# Nanobody design against an Arabidopsis pectinesterase inhibitor domain

A phenylalanine, sitting a helical turn from a second one, was the most distinctive residue of this mostly helical site. The target was a pectinesterase inhibitor domain-containing protein from Arabidopsis, and the binder was a nanobody (VHH). All structures and binding outcomes here came from computation, not measurement.

Target sequence: MQGLVNMVYQQTERLGYNNLEMFKGLDRTENYSKLKKYYRSCVKEYELSNKAIEEAKGFASSKAYRSASEAASRAFGSVFVCEAYLEGSKTPGYVTTRNWWFERMCDIDKIFTDLLISTKF

Starting nanobody: ELQLVESGGGLVQAGGSLTVSCAASGSTENVYIMGWSRQAPGKERELVAEITVQGVTNYADTVKGRFTISRDNAKNTLYLQMNSLKPEDTAMYYCAALRYNYSYRRRYKYWGQGTQVTVSG

Here is the predicted structure of the unmutated complex.
């Protein structure tokens, strides 16, 4: 179980980094000022989310599963904010899809982490 | 069910200050964004300010530098401090929250009933 939790956090971390680079690229190339502002905000949110995933992974490695679960929830919250910024905008479909997958990975991290809280009793 | 109740609206002179509050009650878990929107008569509702669970703020350009959003987690209360008020700030101010329901994997947006802010002069 611990090895599986470590693997899902690592996958989430890689996806979060890739999505951060995607938003940095979108920020650099977008010409419409309102959408550009939203891409810039998503860069900041992904920086926060990636930091929270790193914290969660560290907590899970030291068996601090409640702290890991809380940090995974914070990471989810940052991606949720990015999606809220983009709501109603004409973003490319792949942006929405990649946000959705990262969101799901944060959710999976929390689910697996919470299972370890239960089984420690 | 999450409920949002605004208060603190009123009449204020141009150049003056006012703080509006939003008390959250009920199902307050997994609320990742809270914010303020406003609607003047005959106009569309517009975002004023928002704050994330991690404390990141975003402001409309028309209020940046004059308005401050903050959250008191102990009281489950959201604040908007409004300084240097102008007649064009006159509007109904609505509290909003974005919550995620893990059981249905859905986002839910909640609105309060609003509090009127009127700026004279």
């Amino acid at each position: 179980m611990q090895g599986l939790v470590n693997m899902v956090y690592q996958q989430t971390e890689r996806l979060g980094y890739n999505n951060l680079e995607m938003f940095k690229g979108l920020d650099r190339t977008e010409n419409y000022s309102k959408l550009k502002k939203y891409y810039r905000s998503c860069v900041k949110e992904y920086e926060l989310s990636n930091k929270a995933i790193e914290e969660a992974k560290g907590f899970a490695s030291s068996k601090a599963y409640r702290s890991a679960s809380e940090a995974a929830s914070r990471a989810f919250g940052s991606v949720f904010v990015c999606e809220a910024y983009l709501e109603g905008s004409k973003t490319p479909g792949y942006v929405t899809t990649r946000n959705w997958w990262f969101e799901r990975m944060c959710d999976i991290d929390k689910i697996f982490t919470d299972l370890l809280i239960s089984t420690k009793f | 069910e999450l409920q949002l109740v605004e208060s603190g609206g009123g009449l204020v002179q141009a150049g003056g200050s006012l703080t509006v509050s939003c008390a959250a009650s009920g199902s307050t878990e997994n609320v990742y964004i809270m914010g303020w929107s406003r609607q003047a008569p005959g106009k569309e509702r517009e975002l004023v300010a928002e704050i994330t669970v991690q404390g990141v703020t975003n402001y409309a350009d028309t209020v940046k530098g004059r308005f401050t959003i903050s959250r008191d987690n102990a009281k489950n209360t959201l604040y908007l401090q409004m300084n240097s008020l102008k007649p064009e700030d006159t509007a109904m101010y609505y509290c909003a929250a974005l919550r995620y329901n893990y059981s249905y994997r859905r986002r839910y947006k909640y609105w309060g009933q609003g509090t009127q802010v009127t700026v004279s002069g």

Numbering runs sequentially along each chain rather than by an antibody scheme. Each step was built on and compared with the parent, meaning the best design up to that point.

## Step 1: Tyr32Asn and Val56Ile

Tyr32Asn put a small amide in the binder's CDR1, and Val56Ile enlarged a CDR2 side chain. The starting design could not be placed reliably on the target, so neither old residue had known contacts. The pair underperformed in silico. Its placement was also uncertain, leaving no structural explanation.

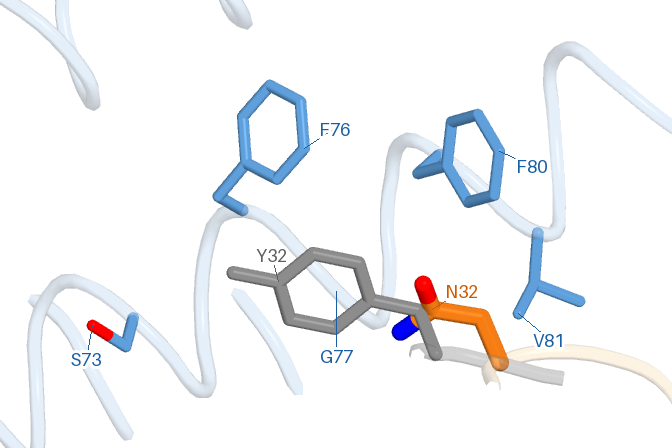
Tyr32Asn near target Ser73, Phe76 and Phe80, with the old side chain gray, the new one orange and target residues blue. Here and below, any dashes link polar atoms that lie close in one sampled model; only those that persist from model to model count as bonds in the text.

## Step 2: Tyr32Leu and Arg107Gln

Tyr32Leu made the same position aliphatic, while Arg107Gln removed a CDR3 charge, again with no known parent contacts. These changes were predicted to diminish binding. No dependable binding mode emerged to show why, and the starting design remained the parent.

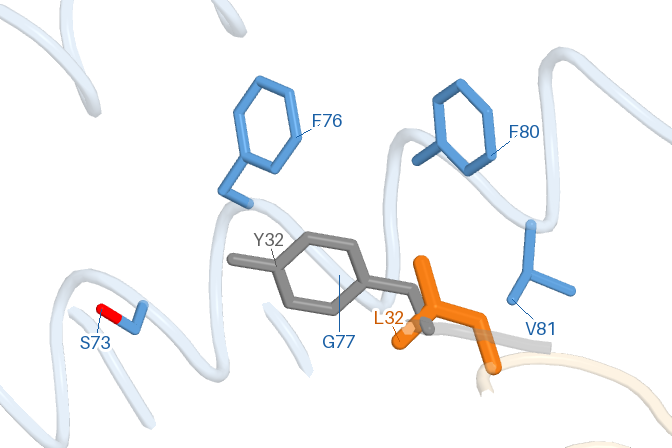
Tyr32Leu near target Phe76, Gly77 and Phe80.

## Step 3: Ile33Leu and Val56Ile

Ile33Leu moved a side-chain branch in CDR1, and Val56Ile was tried again; the old contacts were still unknown. This variant greatly outperformed the start in silico and became the parent. It had a defined binding mode, although Leu33 only grazed target Val81 and Ala84, and Ile56 just reached target Glu45 and Leu48. Better shape fit may have helped, but neither change could be credited alone.

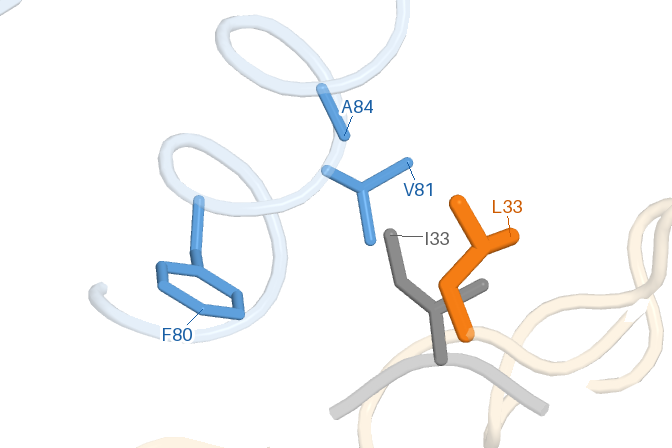
Ile33Leu beside target Phe80, Val81 and Ala84.

## Step 4: Tyr100Ala and Arg107Lys

In CDR3, Tyr100Ala removed a ring lying against target Phe76 and Phe80. Arg107Lys altered a residue that touched target Phe80 and formed salt bridges with target Glu83 and Glu103. Together they were predicted to diminish binding sharply. The binder no longer had a reliable placement, plausibly because alanine could not cover the phenylalanine pair.

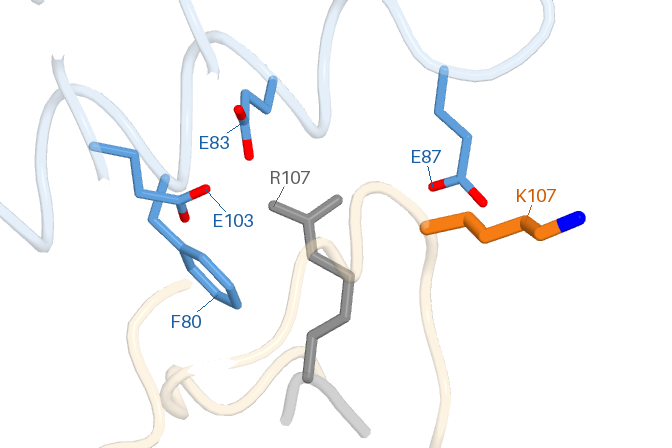
Arg107Lys laid onto the parent's pose, with target Phe80, Glu83, Glu87 and Glu103.

## Step 5: Tyr102Gln and Arg105Lys

Tyr102Gln replaced a CDR3 ring that hydrogen-bonded to target Ser73 and rested on target Phe76 and Lys110. Arg105Lys changed a nearby residue that paired with target Asp107 and touched target Ile111. The variant underperformed badly in silico, and its orientation became uncertain. Lost aromatic packing and altered charge geometry could both have contributed.

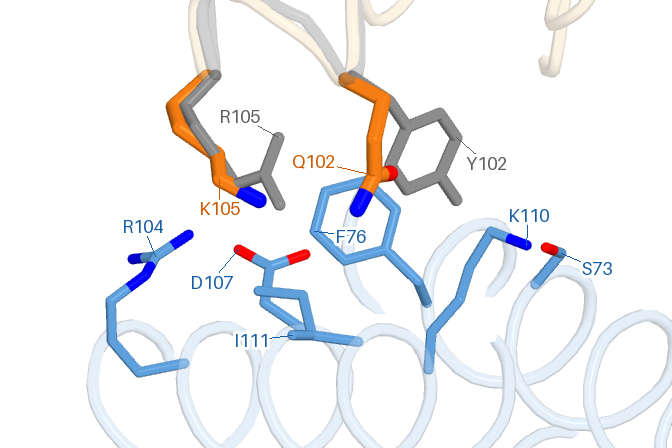
Tyr102Gln and Arg105Lys with target Ser73, Phe76, Asp107, Lys110 and Ile111.

## Step 6: Tyr59Trp and Arg105Tyr

Tyr59Trp enlarged a CDR2 residue with a backbone hydrogen bond to target Lys37, and Arg105Tyr replaced the arginine contacting target Asp107 and Ile111. The combination was predicted to diminish binding strongly. No trustworthy complex remained. Tyrosine cannot supply arginine's salt bridge, a likely cost, though the tryptophan's effect was not separated.

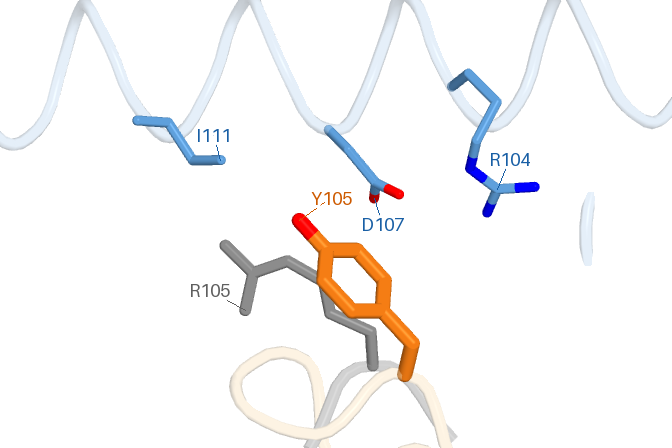
Arg105Tyr beside target Arg104, Asp107 and Ile111.

## Step 7: Leu98Thr

Leu98Thr put a shorter, polar residue where CDR3 leaned on target Phe80. In silico, this single change underperformed by a wide margin. The binding mode became undefined, suggesting that hydrophobic cover of this ring helped anchor the nanobody.

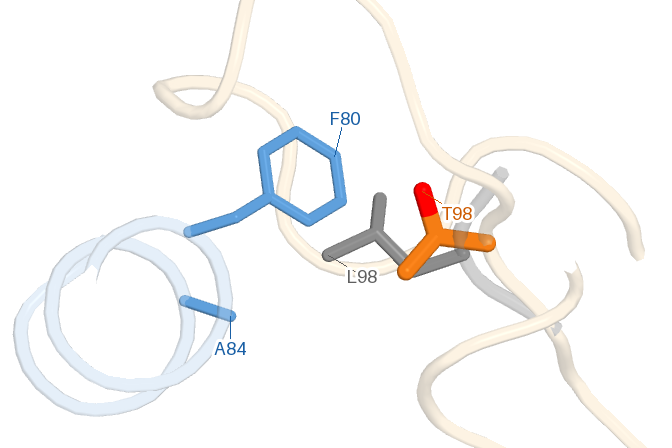
Leu98Thr laid onto the parent's pose, with target Phe80 and Ala84.

## Step 8: Arg105Lys

Arg105Lys was now made alone, where arginine paired with target Asp107 and touched target Ile111. It was predicted to diminish binding, so the step 3 design stayed the parent. Lysine kept the salt bridge but lost the isoleucine contact. Charge alone was apparently insufficient, and arginine's reach and flat guanidinium group may have fitted better.

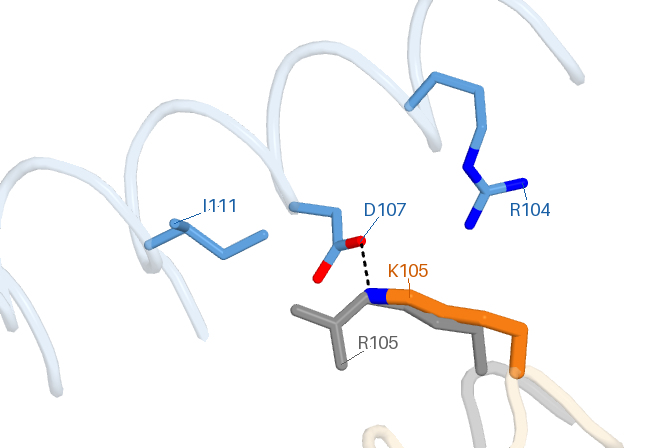
Arg105Lys beside target Arg104, Asp107 and Ile111.

## Step 9: Tyr102Phe

Tyr102Phe removed the hydroxyl from a residue that hydrogen-bonded to target Ser73 and lay against target Phe76 and Lys110. The change was predicted to boost binding greatly and was carried forward.

Phe102 nestled among target Ser73, Phe76, Asp107 and Lys110. Binder Asn30 gained a hydrogen bond to that serine and binder Tyr32 gained one to its backbone, while binder Gln54 lost its bond to target Ser78. The plain ring probably seated better, letting CDR1 satisfy the serine instead.

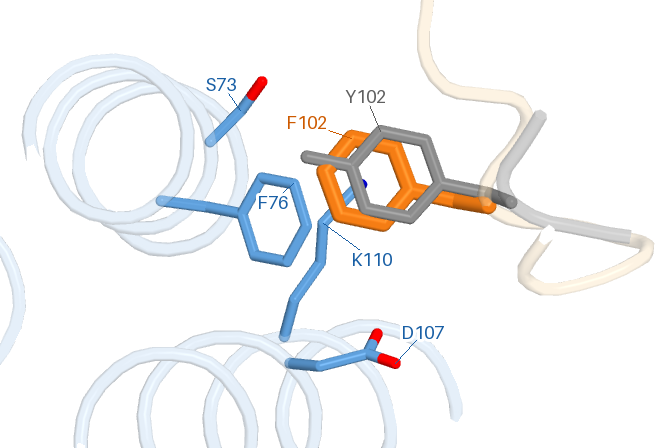
Tyr102Phe among target Ser73, Phe76, Asp107 and Lys110.

## Step 10: Gln54Asn

Gln54Asn shortened a CDR2 amide that only brushed target Leu48 and Ser78. It heavily underperformed the new parent in silico. Yet Asn54 hydrogen-bonded to that serine, and both it and binder Ile56 pressed against the leucine. The contacts did not explain the loss.

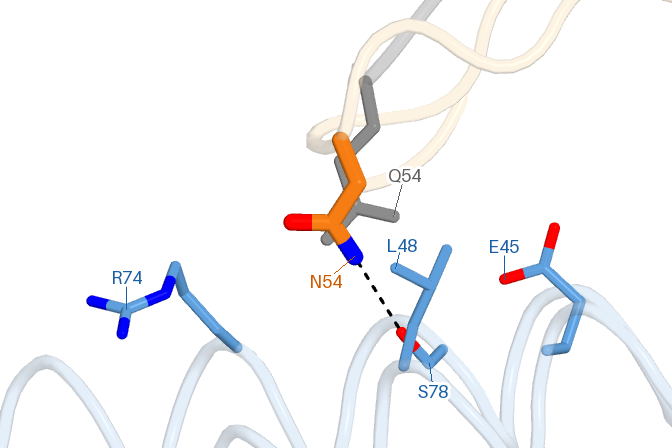
Gln54Asn near target Glu45, Leu48, Arg74 and Ser78.

## Step 11: Tyr32Phe and Thr52Ser

Tyr32Phe altered a ring that hydrogen-bonded to target Ser73 and covered target Phe76, Gly77 and Phe80. Thr52Ser trimmed a CDR2 residue touching target Val81. The pair outperformed the parent in silico, and both changes were kept.

Phe32 retained the packing, although it and binder Asn30 no longer bonded to target Ser73. Ser52 kept the valine contact and gained a hydrogen bond to target Glu45. Binder Ile56 now met target Lys44 and Glu45, and binder Asn58 met target Tyr38. CDR2 may have settled closer, but each change's share was unknown.

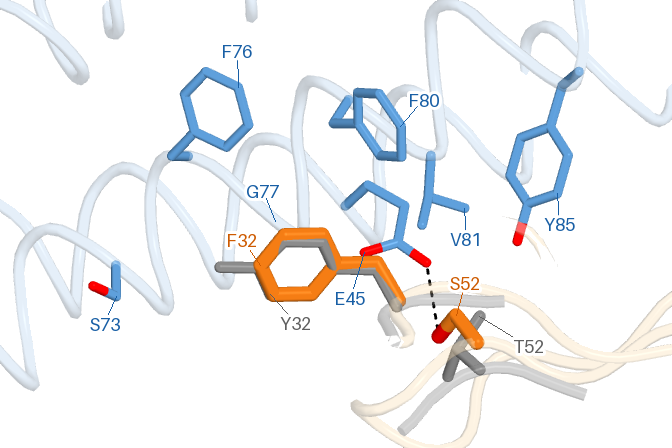
Tyr32Phe and Thr52Ser with target Glu45, Ser73, Phe76, Phe80 and Val81.

## Step 12: Val53Thr and Gln54Asn

Val53Thr changed a CDR2 residue with no lasting target contact. It came with Gln54Asn, at a glutamine that now touched target Leu48 and hydrogen-bonded to target Ser78. Together they were predicted to boost binding, giving a new parent.

Asn54 kept those contacts and added a hydrogen bond to target Glu45, while Thr53 still had no stable partner. The contrast with step 10 suggested that asparagine's value depended on its surroundings, whether Thr53 or the step 11 changes.

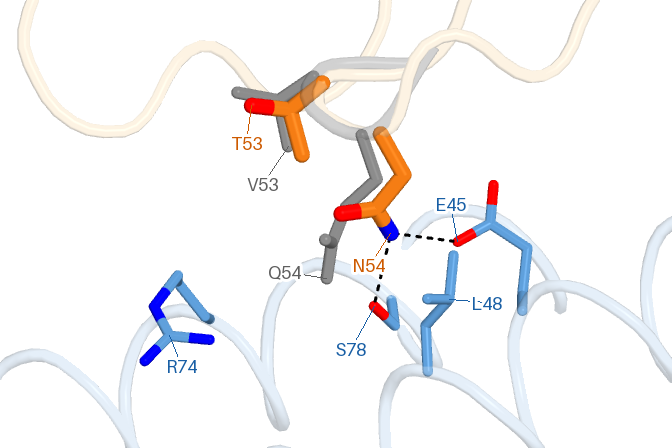
Gln54Asn and Val53Thr near target Glu45, Leu48 and Ser78.

## Step 13: Asn54His and Asn58Trp

Asn54His replaced the amide contacting target Glu45, Leu48 and Ser78. Asn58Trp replaced another that touched target Tyr38 and hydrogen-bonded to target Ser41. This design underperformed severely in silico. His54 reached target Arg74 and Trp58 lay on target Lys37 and Tyr38, but their hydrogen bonds to target Glu45 and Ser41 were gone, as was binder Glu50's to target Tyr38. The rings probably disrupted a close polar fit.

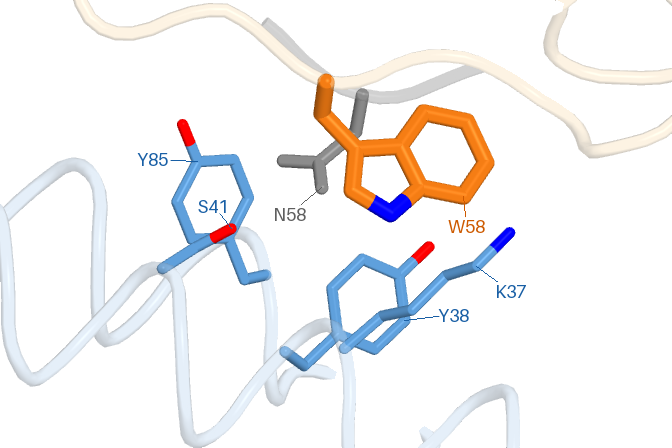
Asn58Trp beside target Lys37, Tyr38, Ser41 and Tyr85.

## Step 14: Arg105His

Arg105His exchanged the salt-bridge partner of target Asp107 for a shorter, mostly neutral residue. It was predicted to diminish binding greatly. His105 held no steady contact, binder Phe102 left target Ser73 and Phe76, and binder Glu50 lost its bond to target Tyr38. New packing appeared at target Leu48, Phe80 and Tyr85, suggesting that the binder shifted without its charged anchor.

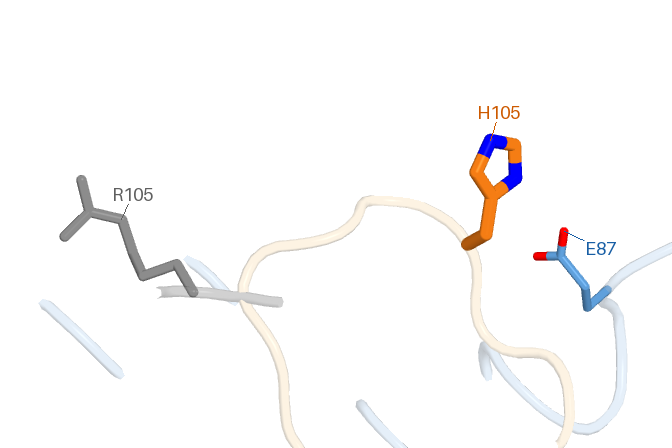
Arg105His with the parent laid onto the new pose, showing target Glu87.

## Step 15: Leu33Ile and Asn58Gly

Leu33Ile restored the starting residue beside target Val81, and Asn58Gly removed the side chain contacting target Tyr38 and Ser41. In silico, the pair underperformed by a large margin. Ile33 touched target Val81 and Tyr85, but Gly58 had no stable partner, and binder Glu50 again lost its bond to target Tyr38. Loosening this CDR2 edge was a plausible cause.

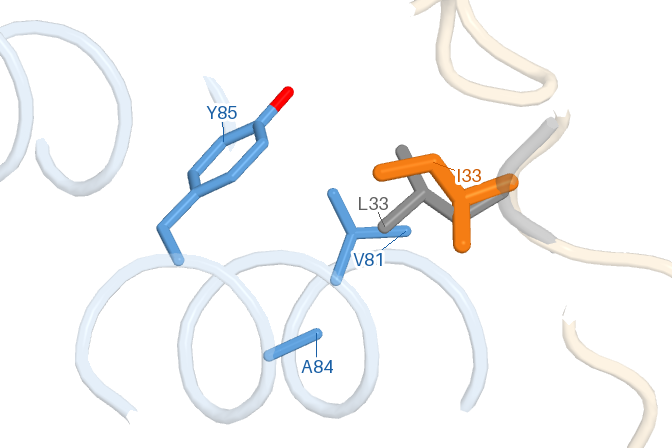
Leu33Ile beside target Val81, Ala84 and Tyr85.

## Step 16: Arg107Asn

Arg107Asn replaced an arginine that, in this parent, touched target Phe80 and formed a salt bridge with target Glu87. Predicted binding was essentially unchanged, and the parent was retained. Asn107 kept only the ring contact, so this salt bridge appeared dispensable.

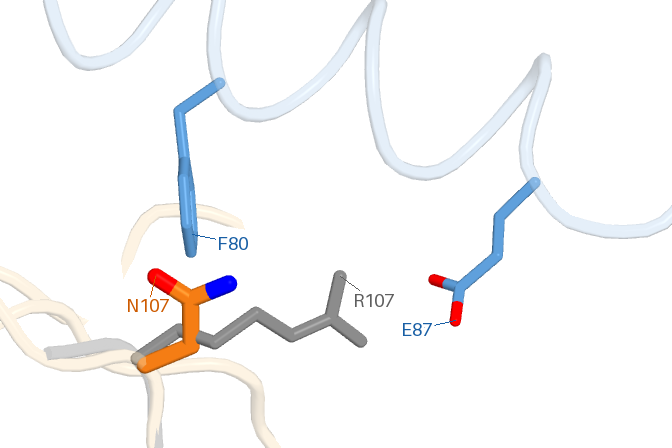
Arg107Asn beside target Phe80 and Glu87.

## Step 17: Arg99Leu

Arg99Leu removed the charge from a CDR3 residue that skimmed target Phe80. The variant performed about like the parent in silico and was not adopted. Leu99 was equally peripheral, which may explain the tolerance, although binder Phe32 lost its packing against target Phe76.

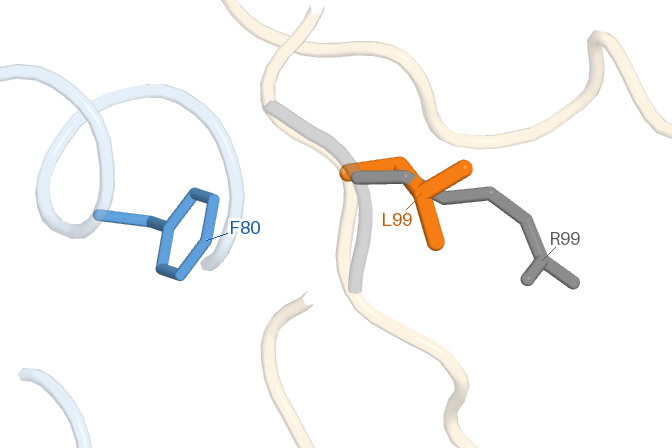
Arg99Leu near target Phe80.

## Step 18: Glu50Trp and Asn54Tyr

Glu50Trp replaced a CDR2 residue that hydrogen-bonded to target Tyr38 and touched target Tyr85. Asn54Tyr replaced the amide bridging target Glu45 and Ser78. The changes were predicted to diminish binding steeply. Trp50 kept only the packing, Tyr54 rested on target Arg74, and binder Ser52 lost its bond to target Glu45. Aromatic bulk apparently could not substitute for the hydrogen-bond network.

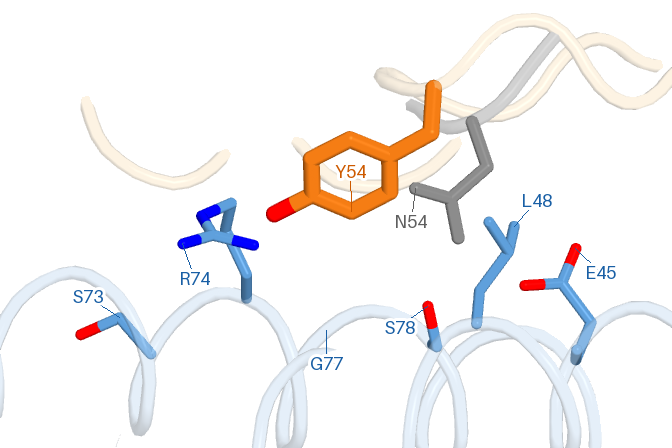
Asn54Tyr near target Glu45, Leu48, Arg74 and Ser78.

## The resulting design

The step 12 design was the best overall, far outperforming the start in silico with a confidently modelled interface. It carried Tyr32Phe, Ile33Leu, Thr52Ser, Val53Thr, Gln54Asn, Val56Ile and Tyr102Phe.

Final nanobody: ELQLVESGGGLVQAGGSLTVSCAASGSTENVFLMGWSRQAPGKERELVAEISTNGITNYADTVKGRFTISRDNAKNTLYLQMNSLKPEDTAMYYCAALRYNFSYRRRYKYWGQGTQVTVSG

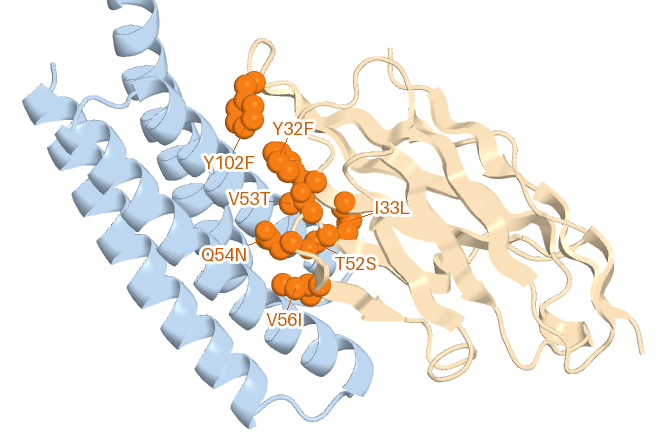
The final complex, with the target pale blue, the binder pale orange and side chains that differ from the start as orange spheres.

## What the predictions favored

The predictions favored hydrophobic cover of target Phe76, Phe80 and Val81, supplied by binder Phe32, Leu33, Leu98, Tyr100 and Phe102. Single changes supported leucine over threonine at 98 and phenylalanine over tyrosine at 102. Beside this patch, arginine at binder position 105 was the preferred partner for target Asp107, whereas positions 99 and 107 each tolerated losing their charge.

In CDR2, they favored modestly sized polar side chains: Glu50 for target Tyr38, Ser52 for target Glu45, Asn58 for target Ser41, and Asn54 for target Glu45 and Ser78. Asn54 was favored only alongside Phe32, Ser52 and Thr53. Binder Ile56 added packing, while binder Tyr59 and framework Asp61 held target Lys37 through a backbone hydrogen bond and a salt bridge, respectively.

The predictions argued against replacing binder Arg105 or stripping hydrophobic bulk from positions 98, 100 and 102. They also disfavored rings at 50, 54 and 58 and glycine at 58, although these warnings, like those for 100 and 102, rested on paired changes.